# Side-chain swaps in a minibinder against bacterial ribonuclease P protein

The target is the protein component of bacterial ribonuclease P.

Target sequence: MASPSDRRGRPFVSLRRGFDDVYRRGRRRRVGGVTGIVLEEAGEGPPRVGVVAGRRVGNAVRRNRAKRRLREAVARVPLVPGTTYVLVAAPEVVDAPFDRLVAWVRGAVGLEEQEA

Starting minibinder: QSRFEIALRKMEEALRQGNGEEFQRVMKEYLGIDLSDADLGMEDLRTLYQIFKDPHERVRRRAAQ

The two are predicted to dock like this:
Amino acid sequence: MASPSDRRGRPFVSLRRGFDDVYRRGRRRRVGGVTGIVLEEAGEGPPRVGVVAGRRVGNAVRRNRAKRRLREAVARVPLVPGTTYVLVAAPEVVDAPFDRLVAWVRGAVGLEEQEA
Amino acid sequence: QSRFEIALRKMEEALRQGNGEEFQRVMKEYLGIDLSDADLGMEDLRTLYQIFKDPHERVRRRAAQ
Repeated sequence: MASPSDRRGRPFVSLRRGFDDVYRRGRRRRVGGVTGIVLEEAGEGPPRVGVVAGRRVGNAVRRNRAKRRLREAVARVPLVPGTTYVLVAAPEVVDAPFDRLVAWVRGAVGLEEQEA
Repeated sequence: QSRFEIALRKMEEALRQGNGEEFQRVMKEYLGIDLSDADLGMEDLRTLYQIFKDPHERVRRRAAQ
């Protein structure tokens, strides 16, 4: 299977401002209670993950629980080196079955519908 | 001064002012990231800022020792 192709306009070479060009390929996807934003970086290094939970999730205890559960779920999902992920928890993250949470994260980071 | 560096500076100032609306405006206009529907609080915006600021900077701090 062909890897991500040169037809995507190897604009990585033109990433003169770094993050500016990467954010244009970032995609926002929501799967279940997880919204994922994927920001590709030109480079190598471990993937980076930011986890946030807005006020709709609830009080500080519920928000911290959601973030903790998301971080645990992310650990079960393969991520691409050199890529930054932002994961946003909806209220459902607080109490969803863990296997479902993992599935939501997989979808939100694009593993199930990655199209070149 | 790159567009990304300008965005980081504006986001840092917004955090200093407690101005979440401005932070999200900058994030949308400069980085193309729209999270307004998530109703993020200031602690979450600070988390995002640290992630955008310099993923590589944390590694460089170790090298200074």

All structures and outcomes here are computed predictions, and none has been tested by experiment.

## L to Q at position 40

Swapping the binder's L40 for glutamine gives a large predicted loss. In the starting design, this loop leucine rests against target V52, on a strand, and makes a backbone hydrogen bond to target R55. With glutamine the binder has no reliable placement, so there are no new contacts to read. An amide is probably a poor partner for the nonpolar valine.

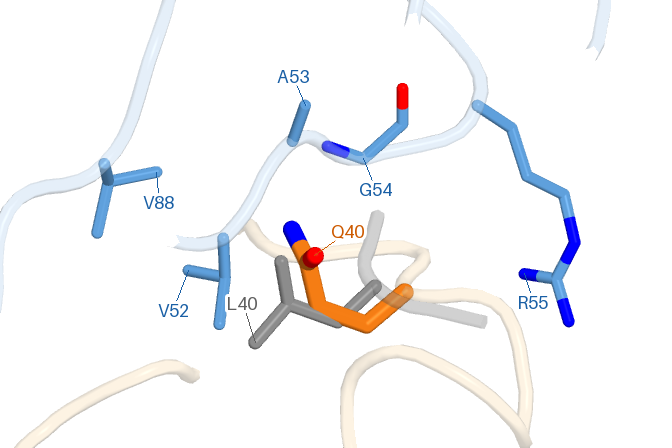
L to Q at position 40, overlaid on the earlier pose near target V52 and R55, with the old side chain gray, the new one orange and target residues blue. Each close-up shows one of several predicted models, with close polar atoms joined by dashes; only those that persist from model to model count as bonds in the text.

## L to T at position 40

Threonine at the same position is also far inferior by the score, and the model cannot settle on a complex. It keeps a methyl group, but it is shorter and more polar than leucine and presumably cannot cover target V52 as well.

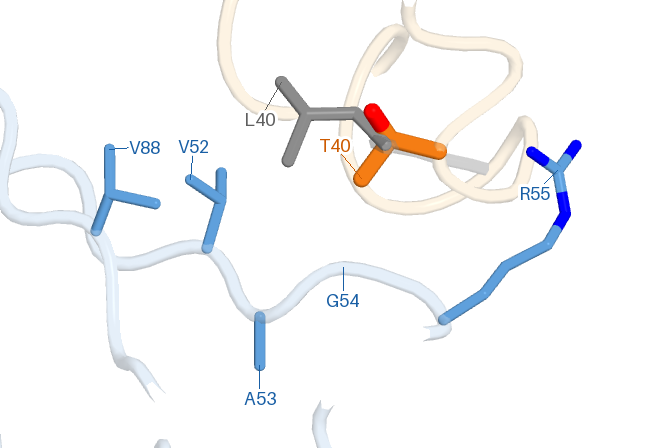
L to T at position 40, overlaid on the earlier pose beside target V52, R55 and V88.

## L to D at position 40

With aspartate here, computed binding drops sharply. The docking is again uncertain, even though target R55 offers a positive charge nearby. Together, the polar replacements suggest that this spot needs leucine's hydrophobic bulk. The starting sequence remains the working design.

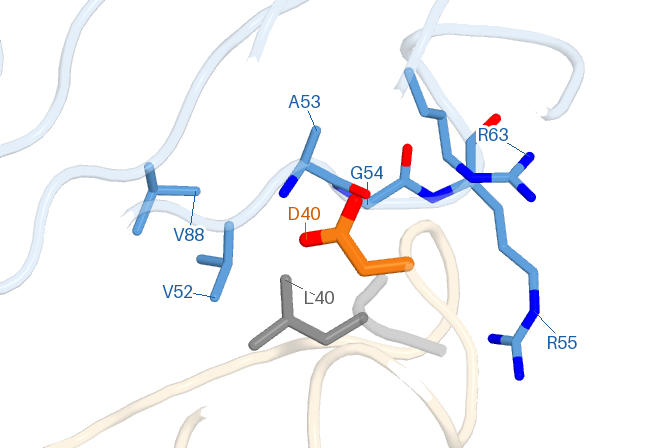
L to D at position 40, overlaid on the earlier pose among target V52, R55 and R63.

## D to T at position 39

This variant is predicted to bind more weakly. The binder's loop residue D39 lies against target R55 and R56, forms a salt bridge with R55 and pairs with it backbone to backbone. Threonine keeps only the backbone hydrogen bond. The binder shifts, separating its L31 from target Y23, its E43 from target K67 and its D44 from the backbone of target A53. The carboxylate seems to help anchor the loop against the arginines.

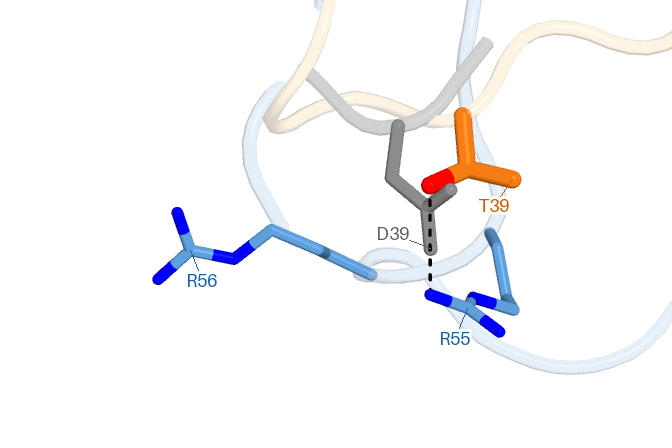
D to T at position 39, with target R55 and R56.

## E to Q at position 43

Computed binding goes down with this swap. E43, in the binder's third helix, forms a salt bridge with target K67, whereas the similarly shaped but neutral glutamine finds no lasting partner. As the pose moves, binder D44 loses its own links to target K67 and A53, and binder L31 leaves target Y23. The cost may come from that wider rearrangement as much as from the missing charge.

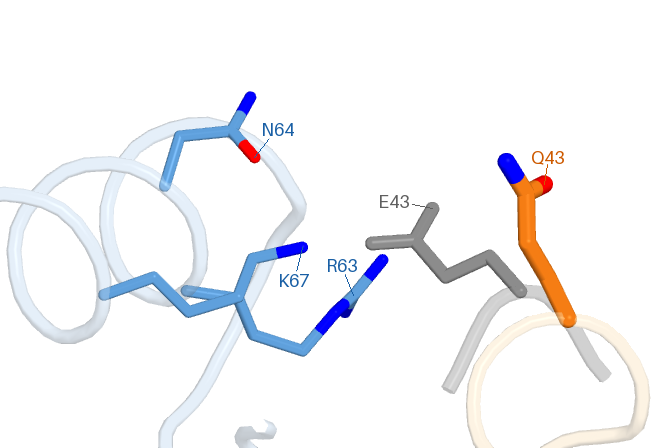
E to Q at position 43, near target R63, N64 and K67.

## F to W at position 4

Tryptophan leaves the score essentially unchanged. F4, in the binder's first helix, sits against target F19 and makes a backbone hydrogen bond to target D20. The larger ring instead meets target Y23, which binder L31 gives up in the shifted pose. This looks like an even trade of aromatic contacts, and the working design keeps F4.

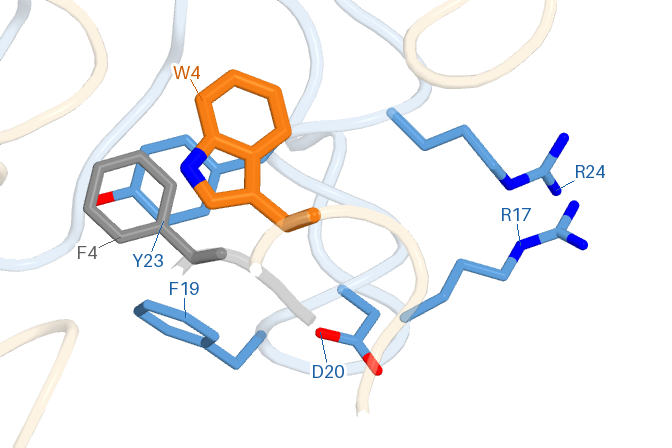
F to W at position 4, with target F19, D20 and Y23.

## D to N at position 44

The asparagine variant is inferior by the score. D44, in the binder's third helix, touches target V52 and A53, hydrogen-bonds to the A53 backbone and forms a salt bridge with target K67. Asparagine retains just the hydrogen bond. The pose shifts, also breaking binder E43's bridge to K67 and binder L31's contact with target Y23. Matching aspartate's shape without its charge appears insufficient here.

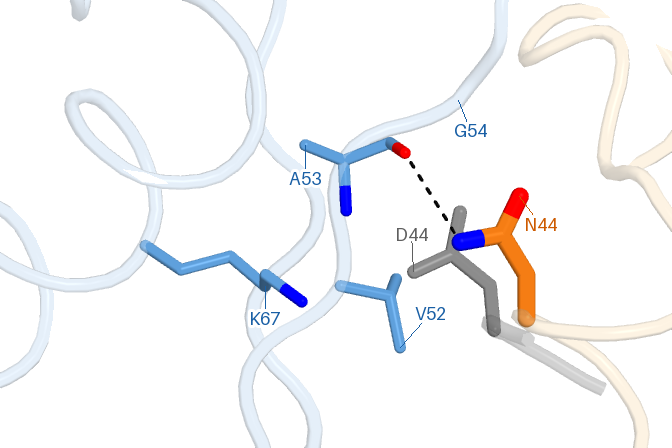
D to N at position 44, with target V52, A53 and K67.

## L to K at position 35

Lysine brings a steep predicted loss. The binder's loop residue L35 lies on target I37 and V88, nonpolar side chains on the sheet, and the variant yields no trustworthy pose. A charged group would be costly to bury there, and the arginine-rich target may repel it as well.

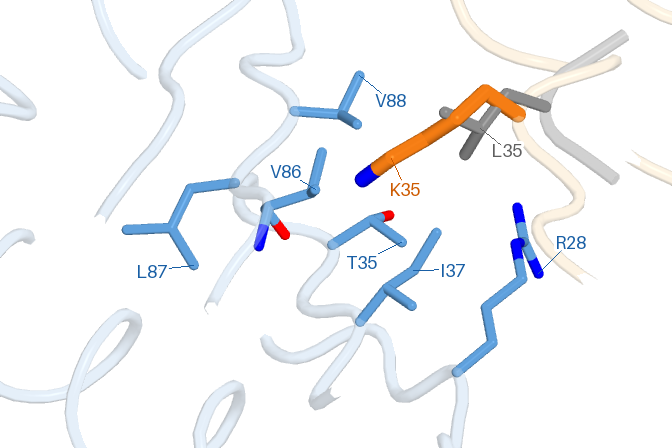
L to K at position 35, overlaid on the earlier pose near target R28, I37 and V88.

## L to A at position 31

Alanine gives a predicted gain, and this variant becomes the working design. L31, in the binder's second helix, leans on target Y23, while the smaller alanine meets target F19. The binder resettles so that its R3 lies against target R17, and its F4 touches target V22 and hydrogen-bonds backbone to backbone with target G18. Trimming the side chain plausibly lets the binder sit more comfortably against this aromatic patch.

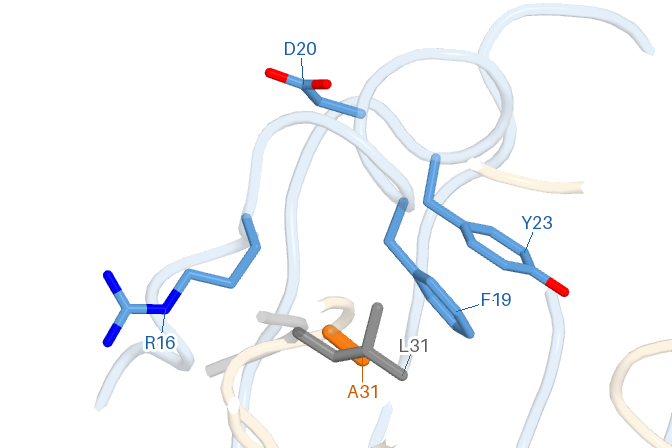
L to A at position 31, with target F19 and Y23.

## F to L at position 52

Computed binding falls far below that of the working design. F52, in the binder's third helix, now spans target F19, L39 and V86, where helix and sheet offer a shared hydrophobic surface. Leucine contacts target Y23 instead, and the pose shifts, undoing the new contacts of binder R3 and F4. Being nonpolar is apparently not enough, and the broad ring may be needed to fill this space.

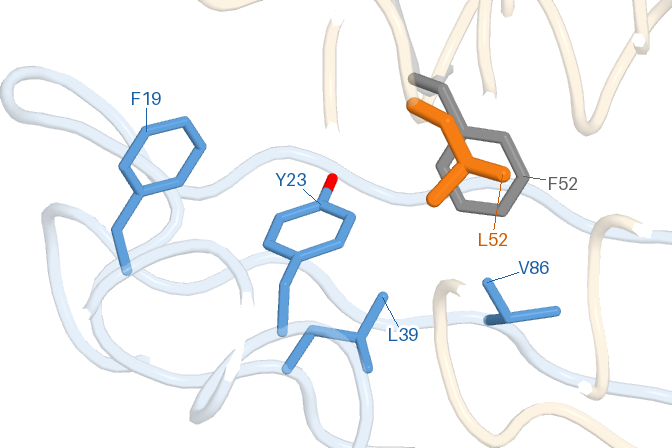
F to L at position 52, with target F19, Y23, L39 and V86.

## D to T at position 44

This swap is predicted to weaken binding greatly. In the working design, binder D44 still touches target V52, hydrogen-bonds to the backbone of target A53 and pairs with target K67. Threonine leaves the binding mode unresolved. Like asparagine it lacks the charge, and its branched shape may also fit poorly here.

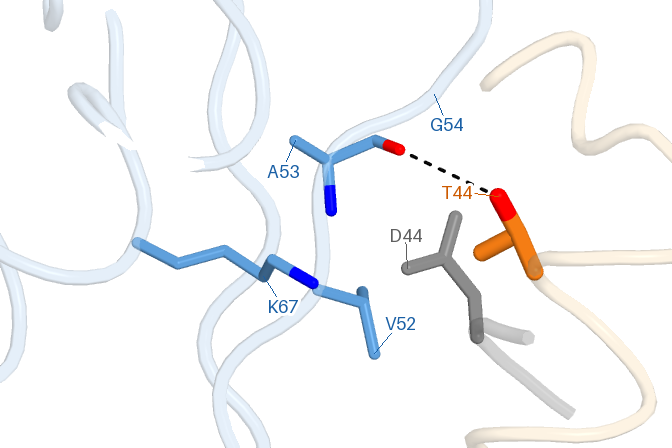
D to T at position 44, with target V52, A53 and K67.

## F to D at position 52

Aspartate produces a predicted loss, though a smaller one than leucine does. It abandons the ring's hydrophobic site and only grazes target R48 and V49. The binder moves, dropping the contacts gained by its R3 and F4, while its Y49, K53 and D54 reach target P11, R8 and P46, respectively. That alternative placement may cushion the loss, so it is no evidence that the original site prefers a charge to leucine.

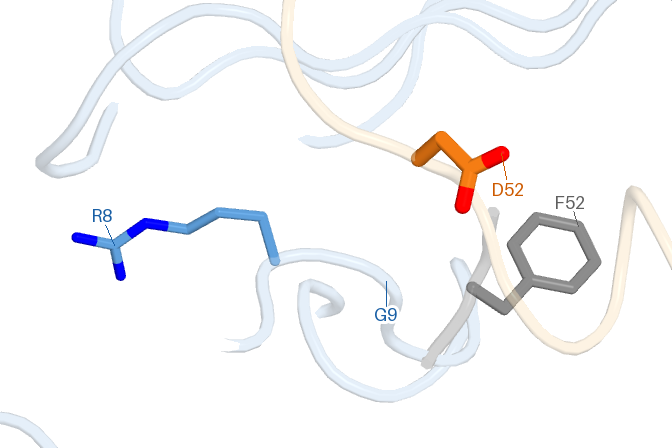
F to D at position 52, with the old binder overlaid on the new pose near target R8 and G9.

## P to W at position 55

The tryptophan variant is predicted to bind more tightly and becomes the working design, keeping A31. P55, in the binder's third helix, touches target R48. Tryptophan spreads across target Y23, L39, E40 and E41, with hydrogen bonds to the backbone of L39 and E40.

The pose changes, bringing binder D39 against target R56, binder I51 onto target V86 and binder R58 into a hydrogen bond with target T84. The contacts that binder R3 and F4 gained earlier disappear, so they seem dispensable. The benefit could come from the large ring or from removing a proline, which tends to disrupt a helix.

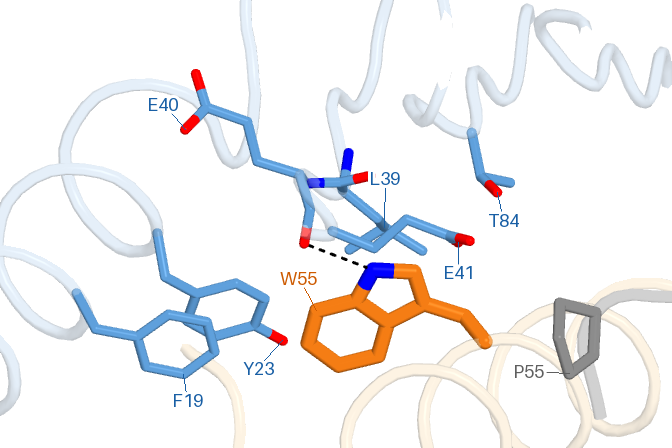
P to W at position 55, with the old binder overlaid on the new pose beside target Y23, L39, E40 and E41.

## W to T at position 55

Computed binding holds about level with threonine, which touches only target E40. Binder R58 and V59 lose their hold on target E41, but binder A31 meets target Y23, E43 regains target K67 and D44 bonds to the backbone of target A53. Since a small residue does about as well, the earlier gain may owe more to losing proline than to adding the ring. The working design keeps W55.

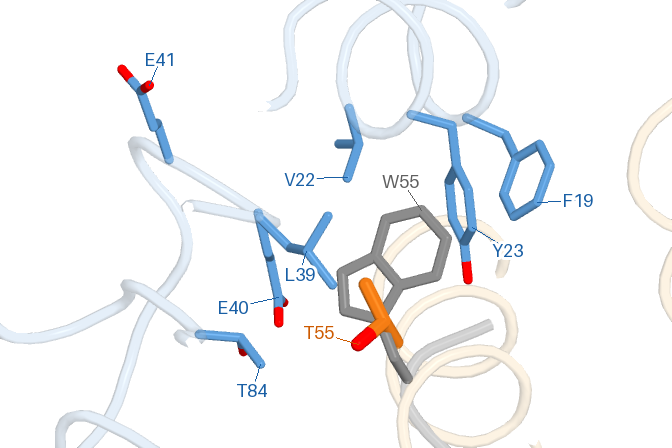
W to T at position 55, with target Y23, L39, E40 and E41.

## L to N at position 35

Asparagine is far inferior by the score. Binder L35 still covers target I37 and V88 in the working design, and without it no dependable complex emerges. Because a neutral amide fares badly just as lysine does, the likely common cause is the loss of hydrophobic packing.

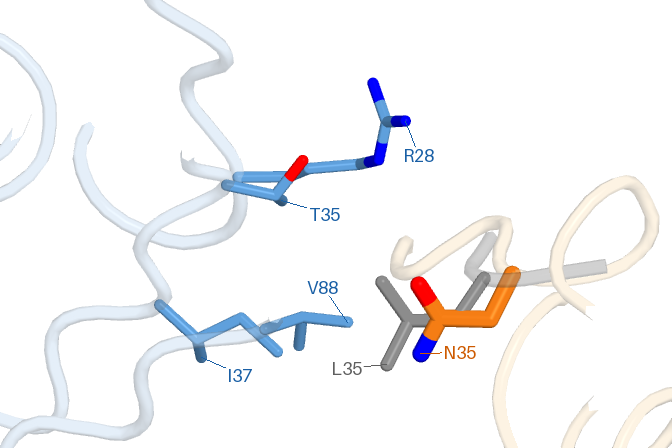
L to N at position 35, overlaid on the earlier pose near target I37 and V88.

## E to W at position 43

This swap makes no appreciable difference to predicted binding, and it is not carried forward. In the current pose, binder E43 has no persistent contact with the target, and tryptophan makes none either. Glutamine was costly when there was a salt bridge to lose, which suggests that this position's importance depends on the pose.

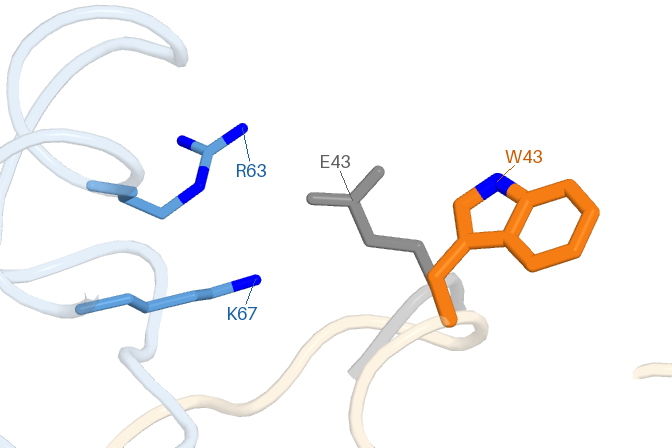
E to W at position 43, near target R63 and K67.

## A to V at position 38

The score stays about where it was. The binder's loop residue A38 only brushes target G54, R55, R56 and V88. Valine makes firmer contact with V88, but binder D37 loses its backbone hydrogen bond to target R56, and binder D39 no longer lies against that arginine. The changes appear to cancel, so A38 stays.

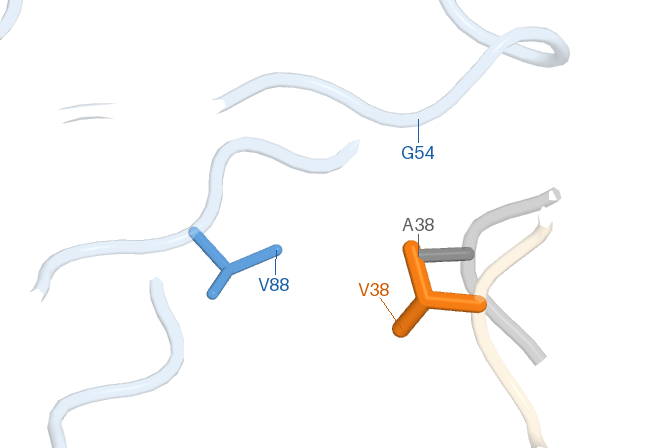
A to V at position 38, with target G54 and V88.

## The final design

The best design carries L to A at position 31 and P to W at position 55. It is far superior to the start by the score, and its interface is predicted with confidence.

Final sequence: QSRFEIALRKMEEALRQGNGEEFQRVMKEYAGIDLSDADLGMEDLRTLYQIFKDWHERVRRRAAQ

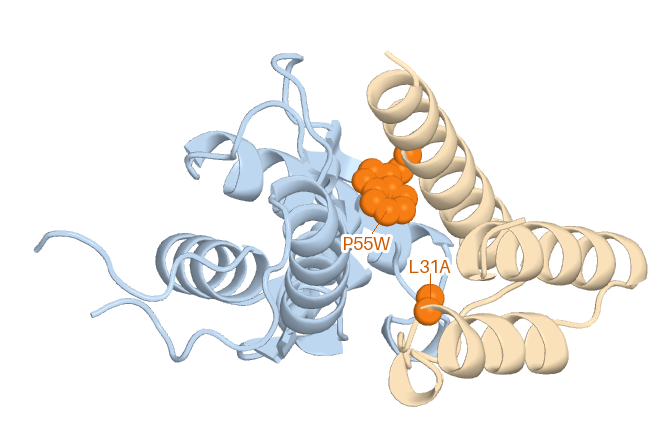
The final complex, with the target pale blue, the binder pale orange and the side chains that differ from the start as orange spheres.

## What this target wants from a binder

The predictions favor hydrophobic cover of the target's sheet. Binder L35 lies on target I37 and V88, and binder F52 on target L39, with L48 and I51 meeting target V86. Binder L40 also looks worth keeping, although its contact with target V52 is not seen in the final model. Avoid polar or charged residues at binder positions 35 and 40, and keep the aromatic ring at 52.

Beside that surface, the predictions favor acidic side chains. Binder D39 pairs with target R55, and neutral replacements of either D39 or D44 cost computed binding. D44 bridges to target K67 in earlier poses, but in the final one it only rests on target V52. Binder E43 seems to matter when it can reach K67.

Elsewhere, alanine is preferred to leucine at binder position 31, and position 55 does better without proline, accepting tryptophan or threonine about equally. Extra bulk at binder positions 4, 38 and 43 brings no predicted benefit.